Substitutions in a minibinder against RuvA

The target is the Holliday junction branch migration complex subunit RuvA from Helicobacter.

Target sequence: MIVRLKGNIEKLLPTGVELEVSGVTYMVEISLLTSAALQNKTHVTLEIAEIIREDSHLLYGFETRREREVFLQLLKVNGVGAKIALMILSSYSVEQFLAIVQTNNLAALKSVKGIGAKVAGKIMLELAGYTQSIQTPNNVNVQLAHEALVALGFKDTQITQALQGLSNEILQMPPNDMVKAILQTLGKS

Starting binder: SSPRVRMALRNLEYHIRNFIEAIRMLRAARGRASPRFARRLIRYNARNVRRALRQFILEVRIAAANQ

Modelled complex:
């Protein structure tokens, strides 16, 4: 199983790269953002998702292990194939995408071609647990709010549910506003 | 809304803000020998938030009972 390739860029395409490794050239499918990042490079190391089908052997390339992992998580979502997954990662960096999921920003997902309300909802649902298991720099405010609620003695399940129930407007606010909104809700029960 | 409820909410907001600042200080102190001051400040502000929250809940219940 191929998990990484390091080699020379022989040809760069908008969504592909021909990568030479010790005399063998591989066609590696990449996002538009990854293609743009490679424009001025002659050597690269790509993290690889190897997808084997009955009549094909496809290699998908990523700049980081986290990006590859996010791609593989997206493929687990019913209605999300490799094409849609790459379109997401062509529209948003991995950090931006994880922030979109963490803040439940359905509109940002629906703006991606081929993603309607139903598929966007499935992505949010299936990826919710994944985003909680990793730390993303783009969600520092949500993470601060989470730490504050932990320090106040709430259980992780209570905090997760409360954060998922916040509006996108509140999720774009400073962490003290998120904590206030959650405490007002939990305090009334 | 009751003036007492609004005042209790503003007090809660004040203590939440200080509490978030204490957590930011702890994050900034990571990799240093002793983040002891930041941890003490977090505990102090957590107590203040809990007290302000109890007062806010009380004032909301009083206001609801007086309707």
């Amino acid at each position: 199983m191929i998990v990484r390739l390091k080699g020379n860029i022989e040809k760069l395409l908008p969504t592909g790269v021909e990568l030479e490794v010790s005399g063998v050239t591989y066609m590696v499918e990449i996002s538009l953002l990854t293609s743009a990042a490679l424009q001025n490079k002659t050597h690269v190391t790509l993290e690889i998702a190897e997808i084997i089908r009955e009549d094909s052997h496809l290699l998908y390339g990523f700049e980081t292990r986290r990006e590859r992992e996010v791609f593989l998580q997206l493929l687990k979502v019913n209605g999300v194939g490799a094409k849609i997954a790459l379109m997401i990662l062509s529209s948003y960096s991995v950090e931006q995408f994880l922030a979109i999921v963490q803040t439940n920003n359905l509109a940002a997902l629906k703006s991606v071609k081929g993603i309607g309300a139903k598929v966007a909802g499935k992505i949010m649902l299936e990826l919710a647990g994944y985003t909680q298991s990793i730390q993303t720099p783009n969600n520092v405010n949500v993470q601060l709010a989470h730490e504050a609620l932990v320090a106040l003695g709430f259980k992780d399940t209570q905090i997760t549910q409360a954060l998922q129930g916040l509006s996108n407007e509140i999720l774009q606010m400073p962490p003290n506003d998120m904590v206030k909104a959650i405490l007002q809700t939990l305090g009334k029960s | 809304s009751s003036p007492r409820v609004r005042m209790a909410l503003r007090n809660l907001e004040y203590h939440i803000r200080n509490f978030i600042e204490a957590i930011r200080m702890l994050r900034a102190a990571r990799g240093r020998a002793s983040p002891r001051f930041a941890r003490r400040l977090i505990r102090y502000n957590a107590r203040n938030v809990r007290r302000a929250l109890r007062q806010f809940i009380l004032e909301v219940r009083i206001a609801a009972a007086n309707q």

Every structure and outcome here is computed by a prediction model, and none has been measured.

Problem. Binder A46, on helix 2, just grazes target A151 and L152. Compared with the start, our working design, is A46L better, worse or a tie?

Solution. Worse, by prediction. The mutant cannot be placed reliably on the target, perhaps because leucine needs more room than this spot offers.

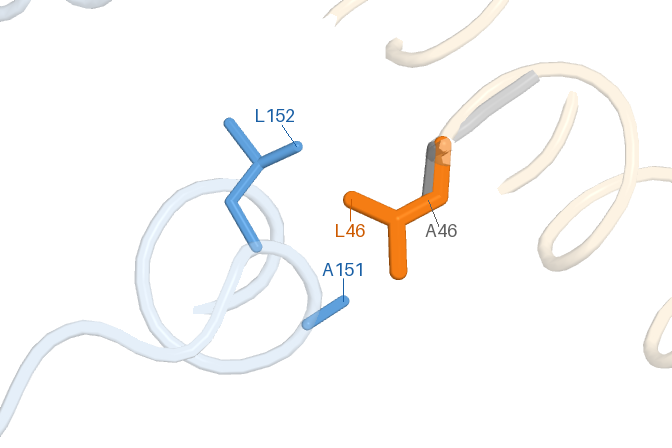
A46L is overlaid on the earlier pose, with the old side chain gray, the new one orange and target A151 and L152 blue. Only one of the repeated predictions is pictured each time, with dashes for its possible hydrogen bonds; the text goes by what most predictions agree on, which may be fewer bonds.

Problem. On binder helix 1, I23 rests against target E147 and A148, while R27 touches L144 and forms a salt bridge with E147. On helix 2, F56 meets target Q184. What would you expect from I23Y, R27K and F56L together?

Solution. Expect weaker binding. No convincing complex emerges, and the blame cannot be divided among the substitutions.

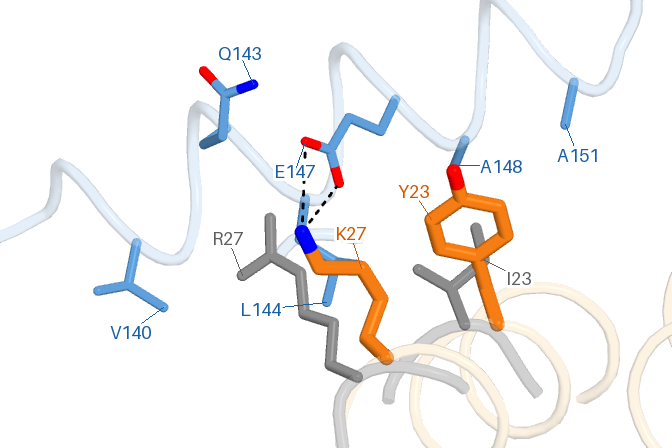
I23Y and R27K appear near target Q143, L144, E147 and A148.

Problem. Binder R61, on helix 2, makes no lasting contact with the target. True or false: R61K strengthens predicted binding?

Solution. False; predicted binding is essentially unchanged, so the working design stays. Lysine also finds no steady partner, although binder R50 now touches target L152. Exchanging positive residues outside the interface probably matters little.

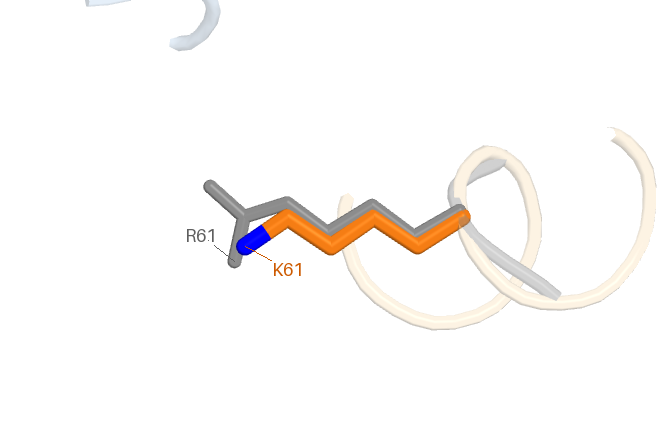
R61K is shown with the old binder overlaid on the new pose and no target residue close enough to draw.

Problem. Binder I16, on helix 1, nestles among target N176, V179, K180 and L183. Does I16Y do anything to predicted binding?

Solution. Yes, it greatly weakens predicted binding, leaving no dependable pose. A site that surrounds isoleucine probably cannot accommodate a large ring with a polar tip.

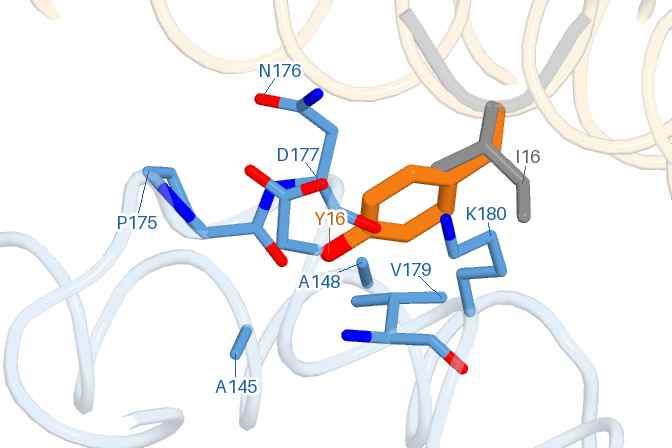
I16Y is overlaid on the earlier pose near target N176, V179 and K180.

Problem. Binder L9, on helix 1, lies against target K180 and Q184. Would you tag L9F as better, worse or a tie?

Solution. Worse, the prediction says, and the binder's placement becomes uncertain. Both side chains are hydrophobic, so the trouble may be the ring's size or shape.

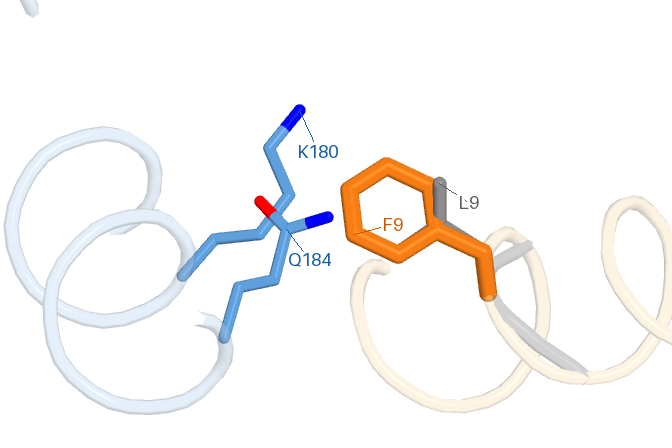
L9F is overlaid on the earlier pose beside target K180 and Q184.

Problem. Binder F56 leans on target Q184. What would you expect from F56N?

Solution. Expect stronger binding; this mutant becomes the working design. N56 only brushes Q184, and binder L9 loses its packing against target K180. These reduced contacts do not explain the gain.

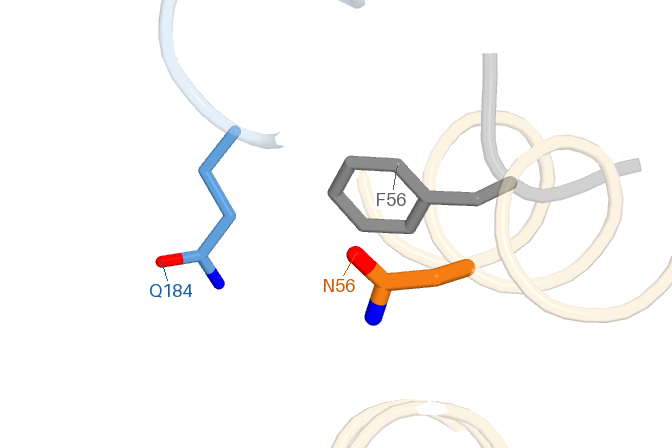
F56N is shown beside target Q184.

Problem. Binder N56 now sits just within reach of target Q184. True or false: N56T strengthens predicted binding?

Solution. False; predicted binding gets much weaker, with no trustworthy pose. Threonine branches next to the backbone, which may suit this helical position poorly, but that is conjecture.

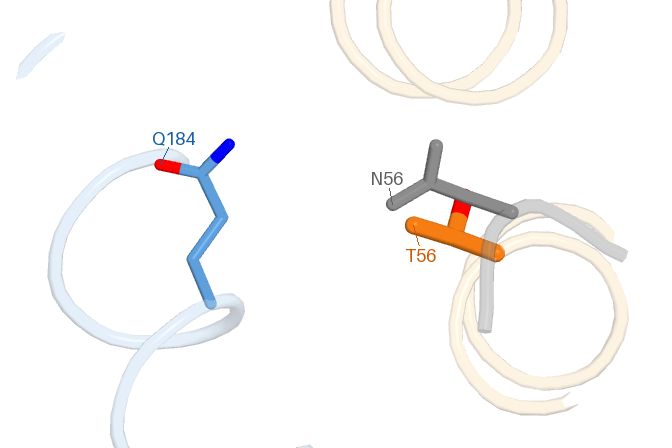
N56T is shown beside target Q184.

Problem. Binder V49, on helix 2, presses against target L152. Does V49F change predicted binding at all?

Solution. Yes, modelled binding weakens sharply, and the binder finds no clear placement. Valine and leucine make a compact hydrophobic pairing that phenylalanine probably crowds.

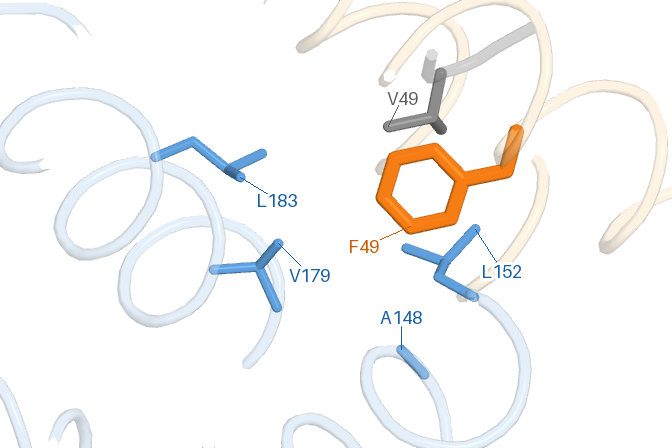
V49F appears among target A148, L152, V179 and L183.

Problem. In the working design, binder I23 contacts target L144, E147 and A148. Is I23V better, worse or a tie?

Solution. Worse, as computed. Of those partners, valine keeps only A148. Being one carbon smaller, it apparently cannot span the same stretch of target helix.

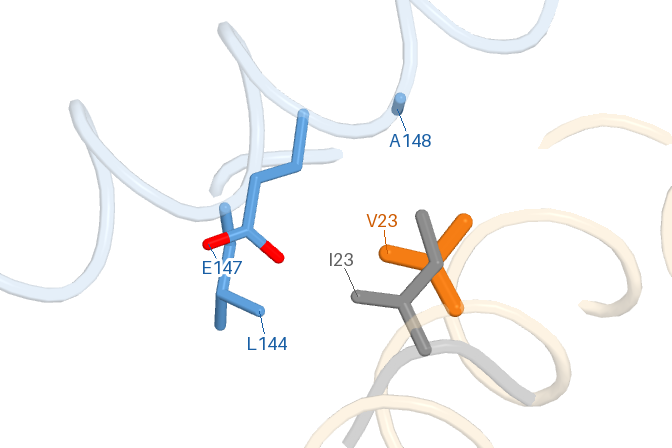
I23V is shown with target L144, E147 and A148.

Problem. Binder R24 and R27, on helix 1, both touch target L144, and R27 pairs with target E147. Binder R61 has no steady partner. What would you expect from R24Y, R27H and R61Y?

Solution. Expect much weaker binding. No reliable complex is predicted. Histidine, shorter and mostly uncharged, is unlikely to preserve the salt bridge, though either tyrosine could also contribute.

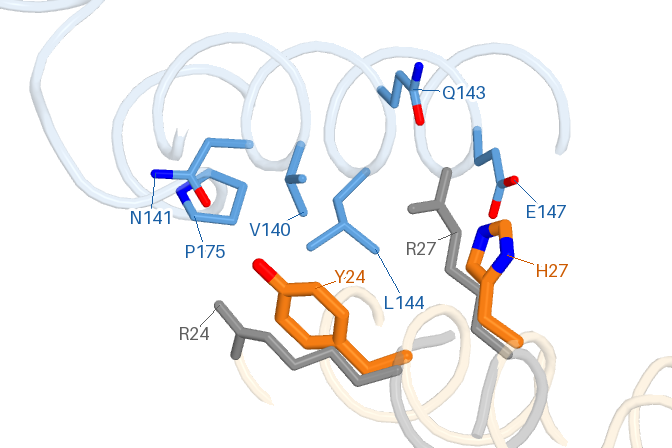
R24Y and R27H are overlaid on the earlier pose near target Q143, L144 and E147.

Problem. On binder helix 1, F19 covers target A148, A151 and L152, and I20 meets target P175 and N176. On helix 2, L53 touches target L183. True or false: F19L, I20M and L53H together strengthen predicted binding?

Solution. False; predicted binding gets weaker. L19 gives up target A151, M20 adds target L144, and H53 keeps touching L183 while hydrogen bonding to its backbone. Elsewhere, binder A46 gains A151 and binder I16 loses L183. This mutant alone cannot tell us which substitution hurts.

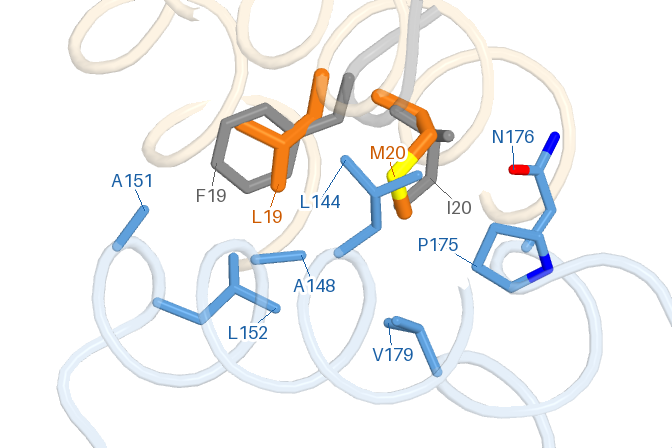
I20M and F19L appear with target L144, A148, A151, L152, P175 and N176.

Problem. Binder F19 lies over the nonpolar patch of target A148, A151 and L152. Does F19Y do anything to predicted binding?

Solution. Yes, computed binding is far weaker, with no credible pose. The added hydroxyl may crowd the patch or be buried without a hydrogen bond partner.

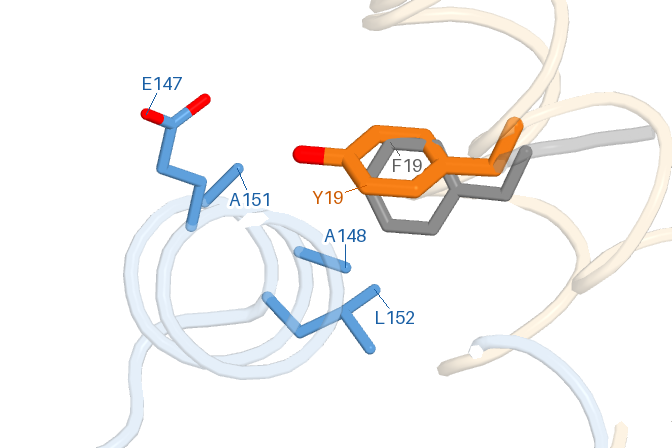
F19Y is shown near target E147, A148, A151 and L152.

Problem. Take binder F19 on that same patch. Is F19L alone better, worse or a tie?

Solution. Worse, in the model. Leucine holds target A148 and L152 but misses A151. Binder I20 gains target L144 and binder R27 hydrogen bonds to target Q143, yet these seem not to repay the ring's lost coverage.

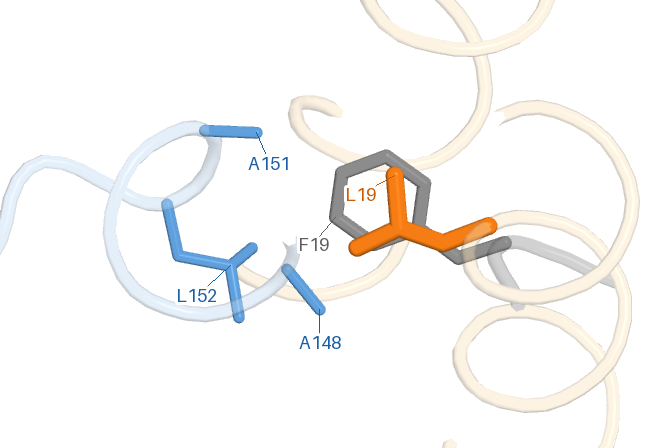
F19L is shown with target A148, A151 and L152.

Problem. Binder L53 rests on target L183. What would you expect from L53H alone?

Solution. Expect stronger binding, and H53 joins N56 in the working design. Histidine retains the packing and adds a hydrogen bond to the L183 backbone, which a leucine side chain cannot make. That bond is the likely benefit. The earlier losing combination thus contained a substitution that helps by itself.

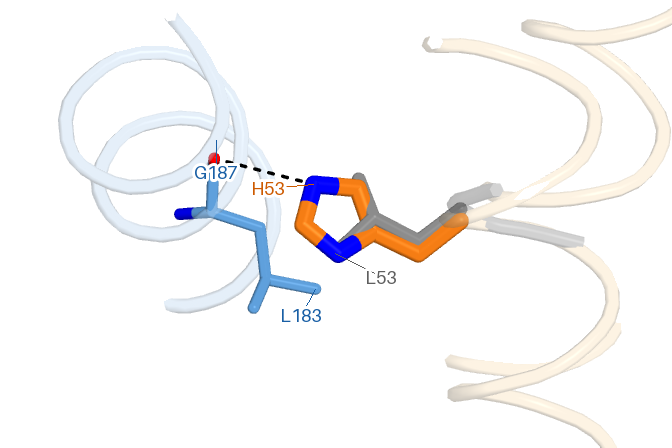
L53H appears beside target L183 and G187.

Problem. Binder L9 now only skims target K180 and Q184. True or false: L9S strengthens predicted binding?

Solution. False; predicted binding gets weaker, even though serine hydrogen bonds to K180. An exposed hydrogen bond competes with water and may be worth less than leucine's light contact and preference for helices.

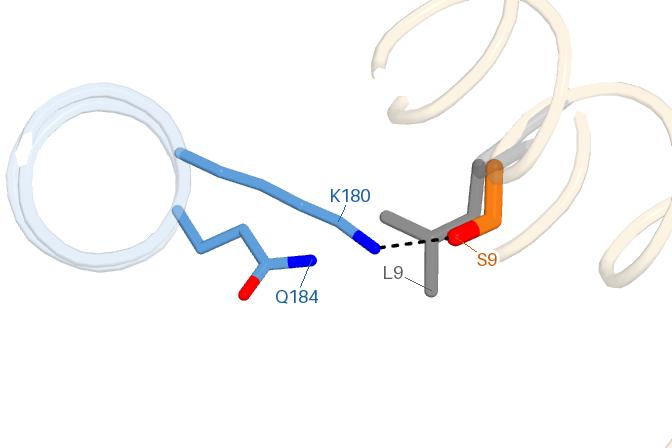
L9S is shown with target K180 and Q184.

Problem. Binder I42, on helix 2, makes only glancing contact with target A151. Does I42S affect predicted binding at all?

Solution. Yes, it weakens predicted binding. Serine grazes A151 too, so the contacts offer no explanation. Isoleucine may help support the binder's own fold.

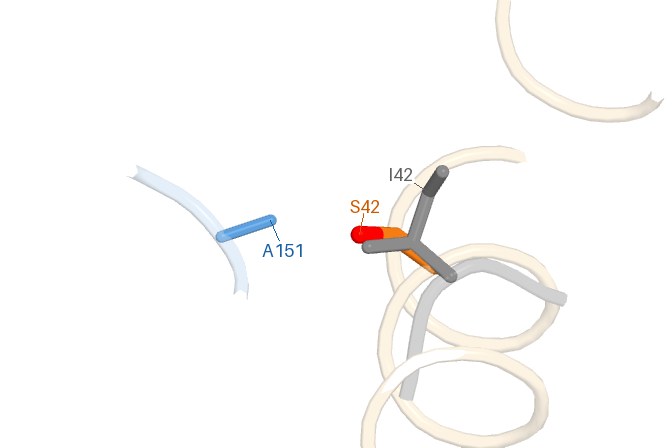
I42S is shown beside target A151.

Problem. Binder F19 covers target A148, A151 and L152, while P35 and N56, on binder helix 2, have no steady target contact in the working design. Is the combination of F19L, P35K and N56W better, worse or a tie?

Solution. Far better, by prediction, and all three are kept. L19 again loses A151, K35 has no steady partner, and W56 lies against target Q184 and G187. Binder L9 packs against Q184 again and binder A46 settles on A151, while binder R50 loses a hydrogen bond to the L152 backbone. Tryptophan's broad ring plausibly helps, especially as F19L alone was unfavorable earlier, but no mutant isolates N56W or P35K.

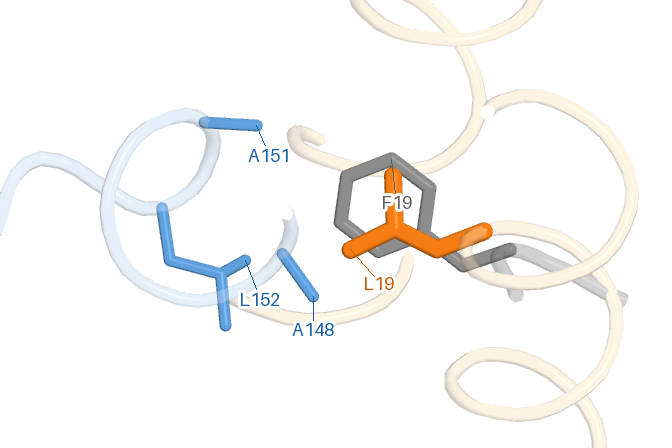
F19L is shown against target A148, A151 and L152.

This mutant is the best of the series and is predicted to bind far better than the start, from which it differs by F19L, P35K, L53H and F56W.

Final binder: SSPRVRMALRNLEYHIRNLIEAIRMLRAARGRASKRFARRLIRYNARNVRRAHRQWILEVRIAAANQ

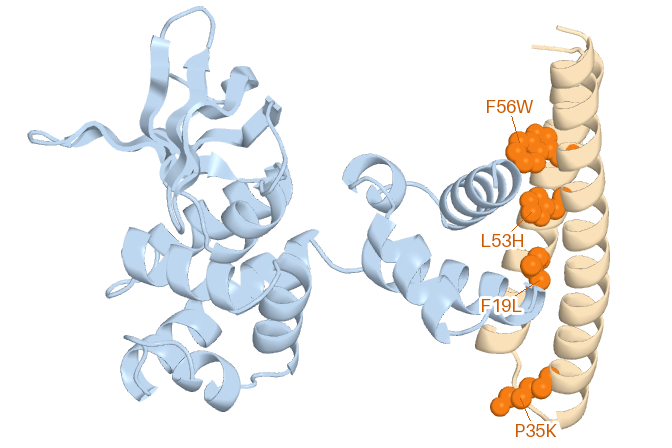
The final complex has the target in pale blue and the binder in pale orange, with side chains that differ from the start as orange spheres.

What, then, does this target want? Along binder helix 1, the predictions favor fitted aliphatic side chains: L9 against target K180 and Q184, I16 among target N176, V179, K180 and L183, and I23 across target L144, E147 and A148. Binder I20 and R24 add packing on target L144, while binder E13 and R27 form salt bridges with target K180 and E147, respectively. Binder position 19 needs a nonpolar group over target A148 and L152; phenylalanine wins the direct comparison, although leucine serves in the best combination.

Along binder helix 2, the predictions favor small A46 and V49 against target A151 and L152, isoleucine over serine at 42, and H53 bonding to the backbone of target L183. The best design also sets W56 and I57 against target G187 and bonds R50 to the backbone of target A151. The predictions argue against larger rings at binder positions 9, 16 and 49, leucine at 46, tyrosine at 19, threonine at 56, and shortening the side chains at 9 or 23.